Shaping a nanobody against a VRR-NUC domain protein

The starting design is a 122-residue nanobody set against a VRR-NUC domain-containing protein from Bacillota. Every structure here is computed, and every effect reflects a prediction of the interface, not a measurement.

Target sequence: MLEREVEKYFKEQVENTSSYCLKFTSPGTRGVPDRIVVSDRGVFFVELKRPKGGRLSPWQRRWRKKFRDLGHEVIVIHDKEGVDDFVNCYLA

Starting nanobody: QVQLVESGGGLVQAGGSLRLSCAASGSISGLLSMGWYRQAPGKQRELVAVISILGGTDYADSVEGRSTISSDNAKNTVYLQLSSLKPEDTAVYYCNAIIPRIDEGGGSQQYWGQGTQVTVSS

Predicted complex (target, then binder):
Amino acid sequence: MLEREVEKYFKEQVENTSSYCLKFTSPGTRGVPDRIVVSDRGVFFVELKRPKGGRLSPWQRRWRKKFRDLGHEVIVIHDKEGVDDFVNCYLA
Amino acid sequence: QVQLVESGGGLVQAGGSLRLSCAASGSISGLLSMGWYRQAPGKQRELVAVISILGGTDYADSVEGRSTISSDNAKNTVYLQLSSLKPEDTAVYYCNAIIPRIDEGGGSQQYWGQGTQVTVSS
């Protein structure tokens, strides 16, 4: 399964909960999380990776650490099961 | 209203091992991650290891290969196994949990334990 297939499924499932799945960028800064999910249950930062061999880059690991130091997790999702778990645990 | 209770710290000789435990209680529904930070005298607090409900485990470079974080979900407890300990691992180790704050507009809320001292003698 390709990373873009996980990304498409993620966007579809999040938007089915009446939540927004937006691309998150910081121009000039590497490694910020790929997505921000805005819901009536919370705001979530998400990295989407392919099921096998998908790893956070050094820049992404650094930003995940910075986010955690301020009390914000960056959720890493590798497959459709991870998407379903995220939606069921946090958006449903 | 979340409590984190650490245990397992102490004095150990270089090359030795310790297992730290952190039990979570209270309103822990929606837990995103639990992990360990440490702070040595005169240094900033640094991440050691994290276990995420959805994203697996992550380790600081300084302990990779010498540490294992794991969880017992039935007991709401995470463990940090440290091995091949060095004097530079001497620090107060803090348990950390991140839980979404539903009532306050969607930010995550961070909880800390009181810390447990690990001292590695040469």

Numbering runs sequentially along each chain, not by an antibody scheme. The nanobody's Leu32, Leu54 and Pro100 cover a largely hydrophobic target patch that includes Phe44, Ile75, Phe86 and Tyr90. Nearby, its Ser33 hydrogen-bonds to the target's Glu73, and its Asp58 forms a salt bridge with the target's Arg68. Each variant makes one swap in the nanobody and is compared with the current lead, initially this design.

With Leu31Phe in CDR1, the target is predicted to be engaged less well than by the current lead. Leu31 hydrogen-bonds through its backbone to the target's Tyr90, whereas the variant has no reliable placement. The ring may disturb the loop that presents this backbone.

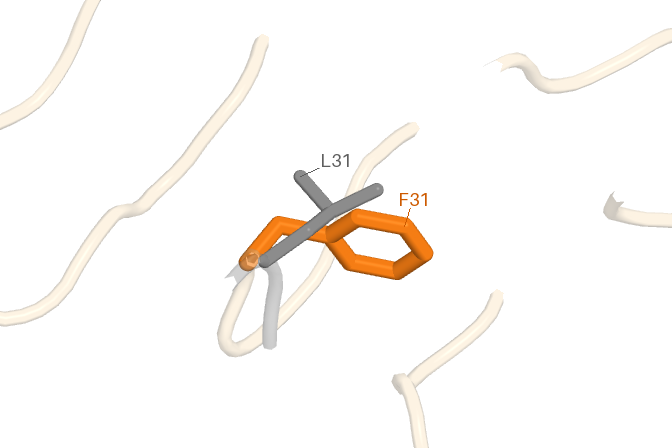
Leu31Phe, with no target residue near enough to draw; close-ups show old side chains in gray, new ones in orange and target residues in blue. Each close-up shows one of several predicted models, with close polar atoms joined by dashes; the text counts only contacts that most of the models share.

Given Pro100Leu in CDR3, the nanobody is expected to bind about the same. Leucine rests against the target's Phe44, as proline does. Elsewhere, hydrogen bonds form to the target's Arg68 and Gly71 while contacts with its Ile75 and Asp69 disappear, perhaps an even trade. Proline stays.

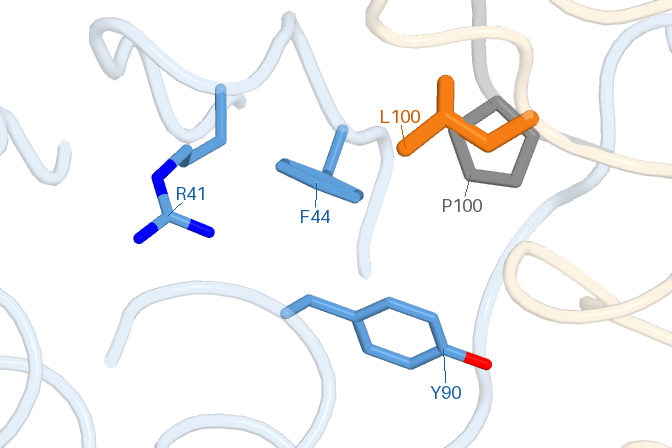
Pro100Leu with the target's Arg41, Phe44 and Tyr90.

The predicted affinity conferred by Ile98Leu trails that of the current lead. In CDR3, Ile98 lies against the target's Arg68, Gly71 and Glu73, but with leucine the docking becomes uncertain. The two are isomers, so shape probably matters here.

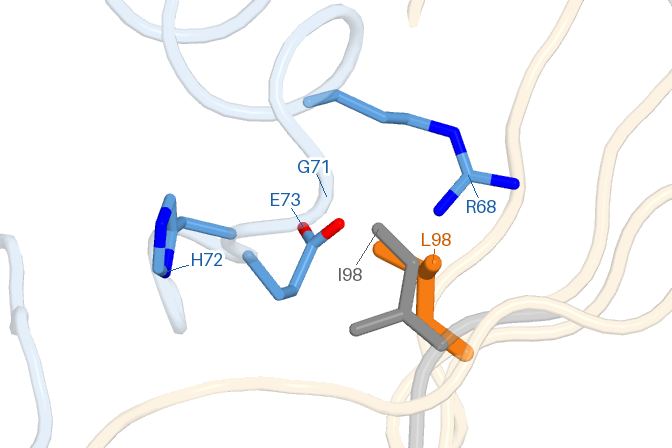
Ile98Leu with the target's Arg68, Gly71, His72 and Glu73.

The nanobody with Ser108Val is predicted to bind far less avidly than the current lead. This CDR3 serine only grazes the target's Gly71, His72 and Glu73, yet valine leaves no convincing complex. The loop may need a small or polar residue here.

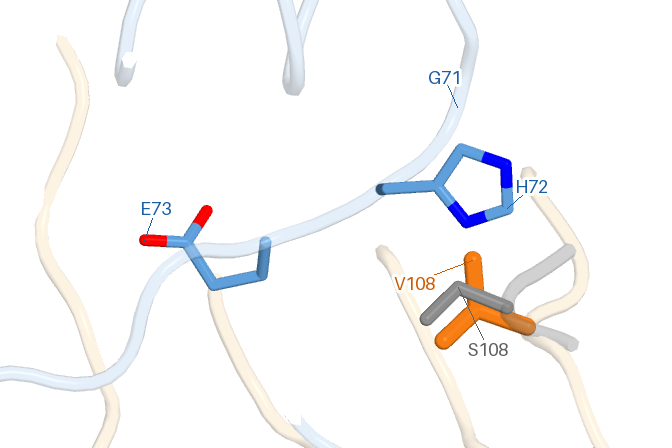
Ser108Val with the target's Gly71, His72 and Glu73.

With Gly30Ile in CDR1, modelled engagement is poorer. Gly30 just brushes the target's Tyr90, and the variant cannot be placed with confidence. Glycine allows backbone angles that isoleucine resists, which could explain the loss.

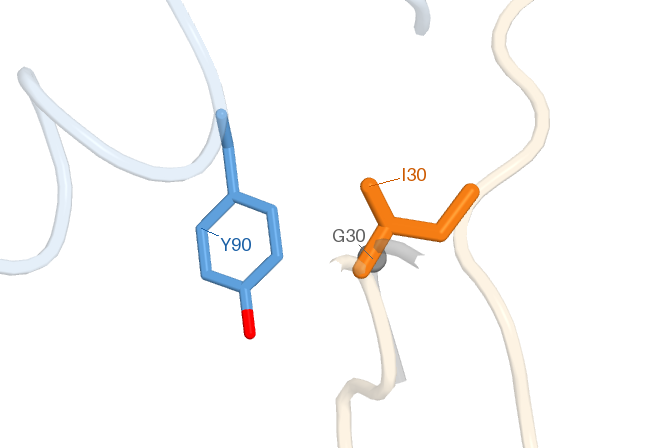
Gly30Ile with the target's Tyr90.

If the nanobody is given Ile53Phe in CDR2, it is expected to bind no differently. Both side chains only skim the target's Tyr90, so the ring seems to find little to grip. Isoleucine stays.

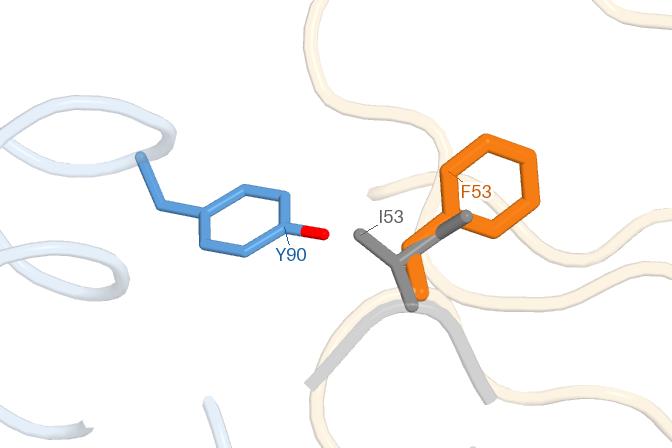
Ile53Phe with the target's Tyr90.

The computed affinity with Ser52Val exceeds that of the current lead. In CDR2, serine hardly reaches the target's Glu73, while valine packs against it. Glutamate has a nonpolar stretch behind its charged tip, which valine's methyl groups plausibly cover. This variant becomes the current lead.

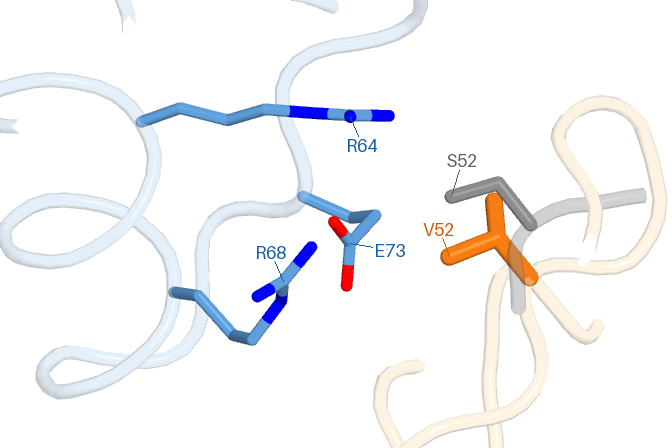
Ser52Val with the target's Arg64, Arg68 and Glu73.

The nanobody with Ile98Tyr is expected to bind much less avidly than the new lead. Isoleucine's fit against the target's Arg68 and Gly71 gives way to an unreliable model. Together with the leucine result, this suggests a snug site that suits isoleucine's shape and has no room for a ring.

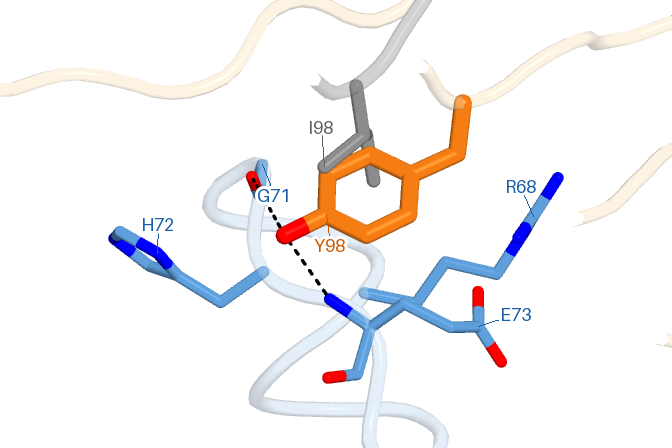
Ile98Tyr with the target's Arg68, Gly71, His72 and Glu73.

With Asp58Asn in CDR2, the target is predicted to be held less well. The salt bridge to the target's Arg68 becomes a hydrogen bond, and the nanobody's Ile98 loses touch with Glu73. New contacts with the target's Arg41 and Leu70 do not compensate. Asparagine is nearly aspartate's size, so the missing charge is the likely cause.

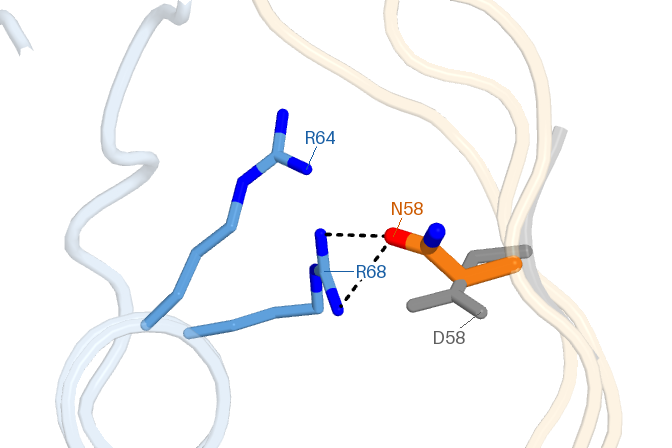
Asp58Asn with the target's Arg64 and Arg68.

Given Ser33His in CDR1, the nanobody is predicted to bind worse. Histidine keeps the hydrogen bond to the target's Glu73 but not serine's close packing. The nanobody's Ser108 gains a hydrogen bond, while its Val50, Ile98 and Gln110 each lose a contact, as though the ring pushes the surfaces out of register.

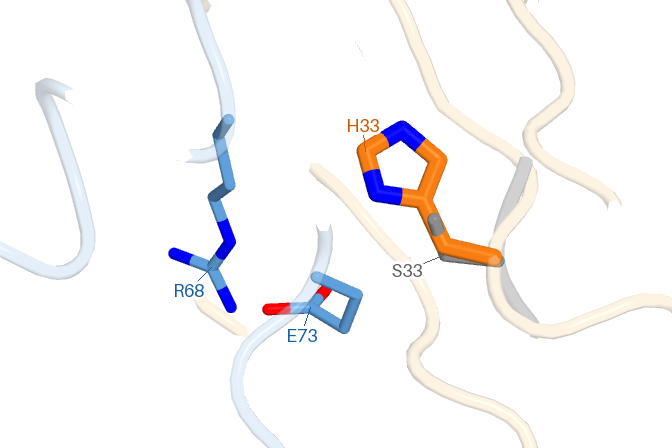
Ser33His with the target's Arg68 and Glu73.

The affinity expected from Val52Asn falls far below that of the current lead. Valine's packing on the target's Glu73 is replaced by no dependable arrangement at all. Since valine also outperforms serine, this position appears to prefer a compact nonpolar group to a polar one.

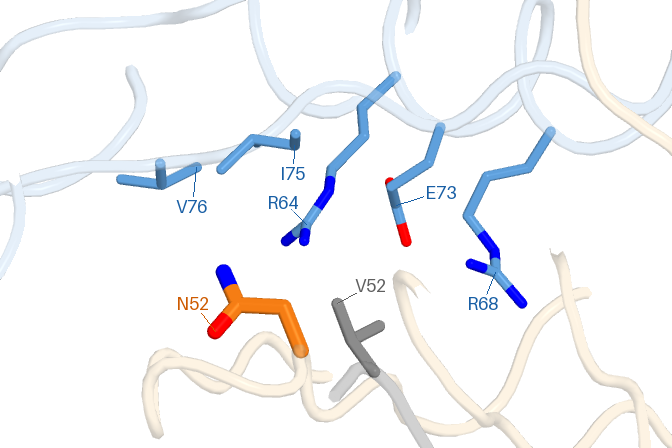
Val52Asn with the target's Arg64, Arg68, Glu73, Ile75 and Val76.

The nanobody with Ile53Phe, now alongside Val52, is predicted to bind about as avidly as the current lead. The ring grazes the target's Cys89 as well as Tyr90, but these contacts remain marginal. Isoleucine again stays.

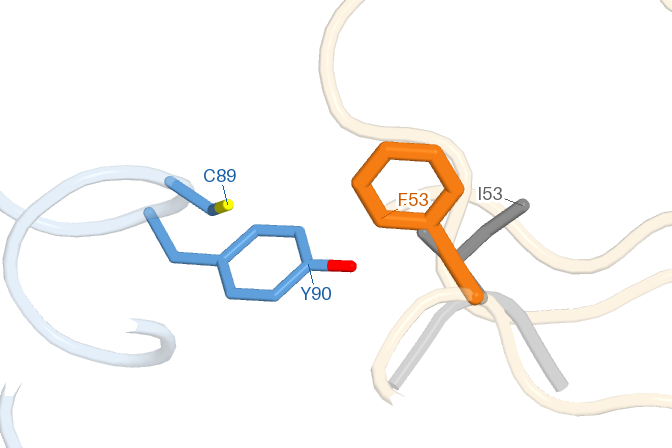
Ile53Phe with the target's Cys89 and Tyr90.

With Ser33Lys in place, predicted engagement is far worse. Lysine might seem a natural partner for the target's Glu73, but serine's hydrogen bond and packing yield to a complex with no settled orientation. As with histidine, size is a plausible problem, and the target's nearby Arg68 may also repel the charge.

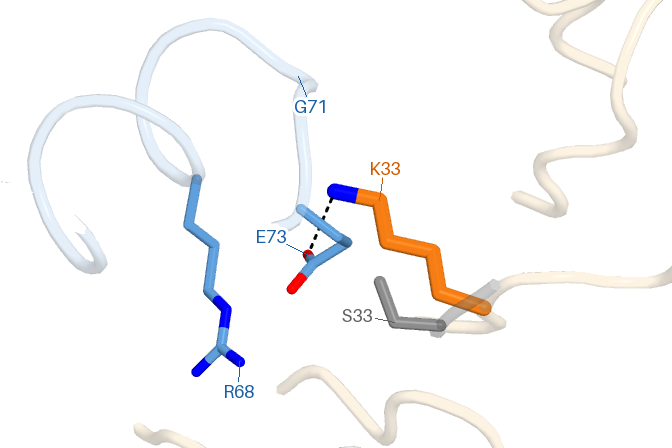
Ser33Lys with the target's Arg68, Gly71 and Glu73.

If given Leu32Arg in CDR1, the nanobody is expected to bind less well. Arginine still meets the target's Phe44, Glu73 and Tyr90 but loses Ile75. The nanobody's Ile98 and Pro100 also shed contacts, although Ile102 gains one. A charge probably suits this greasy patch less than leucine does.

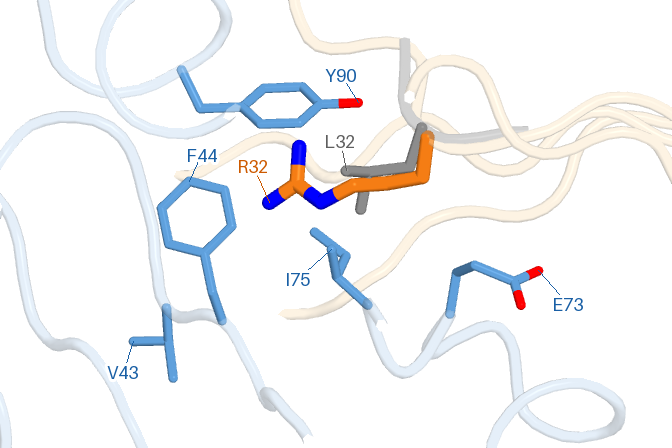
Leu32Arg with the target's Val43, Phe44, Glu73, Ile75 and Tyr90.

The modelled affinity with Leu31Ile roughly equals that of the current lead. The backbone hydrogen bond to the target's Tyr90 survives, so this position seems to accept a similar aliphatic side chain more readily than phenylalanine. Leucine stays.

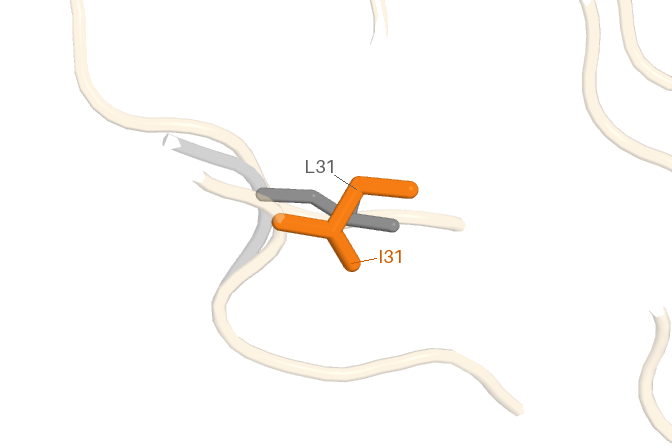
Leu31Ile, with no target residue near enough to draw.

The nanobody with Gln110His in CDR3 is expected to bind about as avidly as the current lead. Glutamine hydrogen-bonds to the backbone of the target's Asp69 and leans on Gly71. Histidine adds backbone bonds to Arg68 and Gly71 and packing on Asp69 and Leu70. The contacts do not explain why this brings no gain, and glutamine stays.

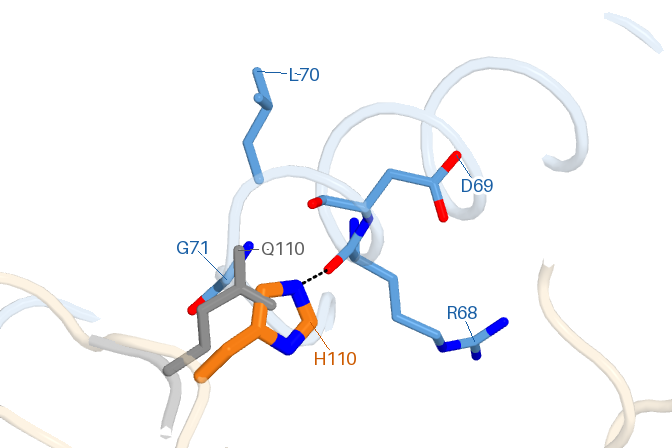
Gln110His with the target's Arg68, Asp69, Leu70 and Gly71.

With Pro100Gln in place, the target is predicted to be engaged better. Glutamine keeps the contact with the target's Phe44 and extends to Gly42, while the nanobody's Ile102 settles against Arg41. Leucine brought no gain here, so glutamine's reach or polarity may matter more than simply removing proline. This variant, still carrying Val52, becomes the current lead.

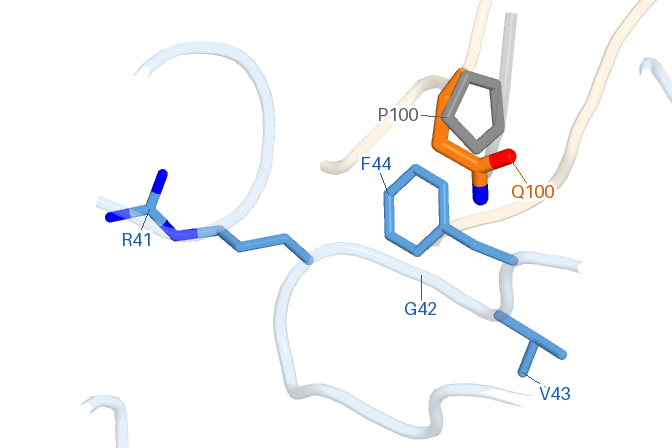
Pro100Gln with the target's Arg41, Gly42, Val43 and Phe44.

Given Leu54Val in CDR2, the nanobody is predicted to bind better than the current lead. Leucine lies on the target's Asp85, Phe86 and Tyr90, and valine keeps the first two while exchanging Tyr90 for Ile75. The shorter side chain may seat more neatly between the target's helix and strand. The swap is kept.

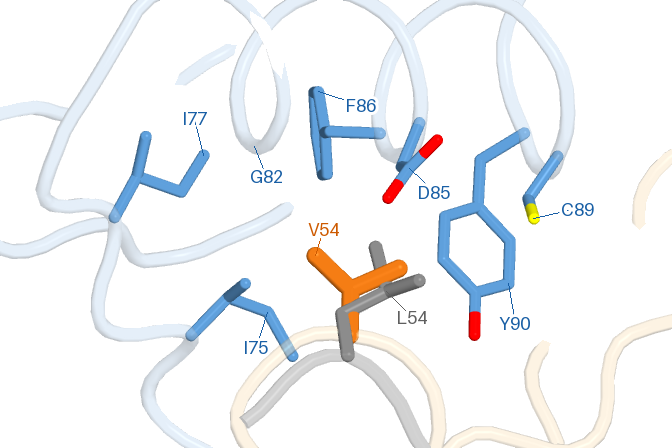
Leu54Val with the target's Ile75, Ile77, Gly82, Asp85, Phe86, Cys89 and Tyr90.

The best design overall carries Ser52Val/Leu54Val/Pro100Gln. It is predicted to bind far better than the starting design, though its modelled interface is only moderately confident.

Final nanobody: QVQLVESGGGLVQAGGSLRLSCAASGSISGLLSMGWYRQAPGKQRELVAVIVIVGGTDYADSVEGRSTISSDNAKNTVYLQLSSLKPEDTAVYYCNAIIQRIDEGGGSQQYWGQGTQVTVSS

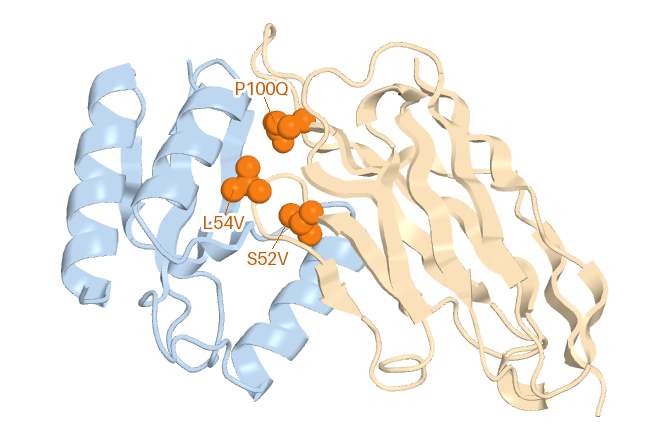
The whole final complex, with the target in pale blue, the nanobody in pale orange and side chains that differ from the start as orange spheres.

Against this target, the predictions favor closely fitting aliphatic side chains: nanobody Leu32 on the target's Phe44 and Tyr90, Val54 on its Ile75 and Phe86, and Ile98 on its Arg68 and Gly71. The target's Glu73 is best met by a small hydrogen-bonding serine at nanobody position 33 and a compact valine at 52. Position 58 favors a negative charge, which in the final model pairs with the target's Arg64 and Arg68. Glutamine suits position 100, beside the target's Phe44.

At the margins, the predictions favor keeping the nanobody's Gly30 and Ser108, the latter ending up hydrogen-bonded to the backbone of the target's Gly71. Position 31 accepts leucine or isoleucine, and the swaps tried at 53 and 110 make little difference. The predictions disfavor rings at 31, 33 and 98, even the modest change to leucine at 98, positive charges at 32 and 33, asparagine at 52, and losing the charge at 58.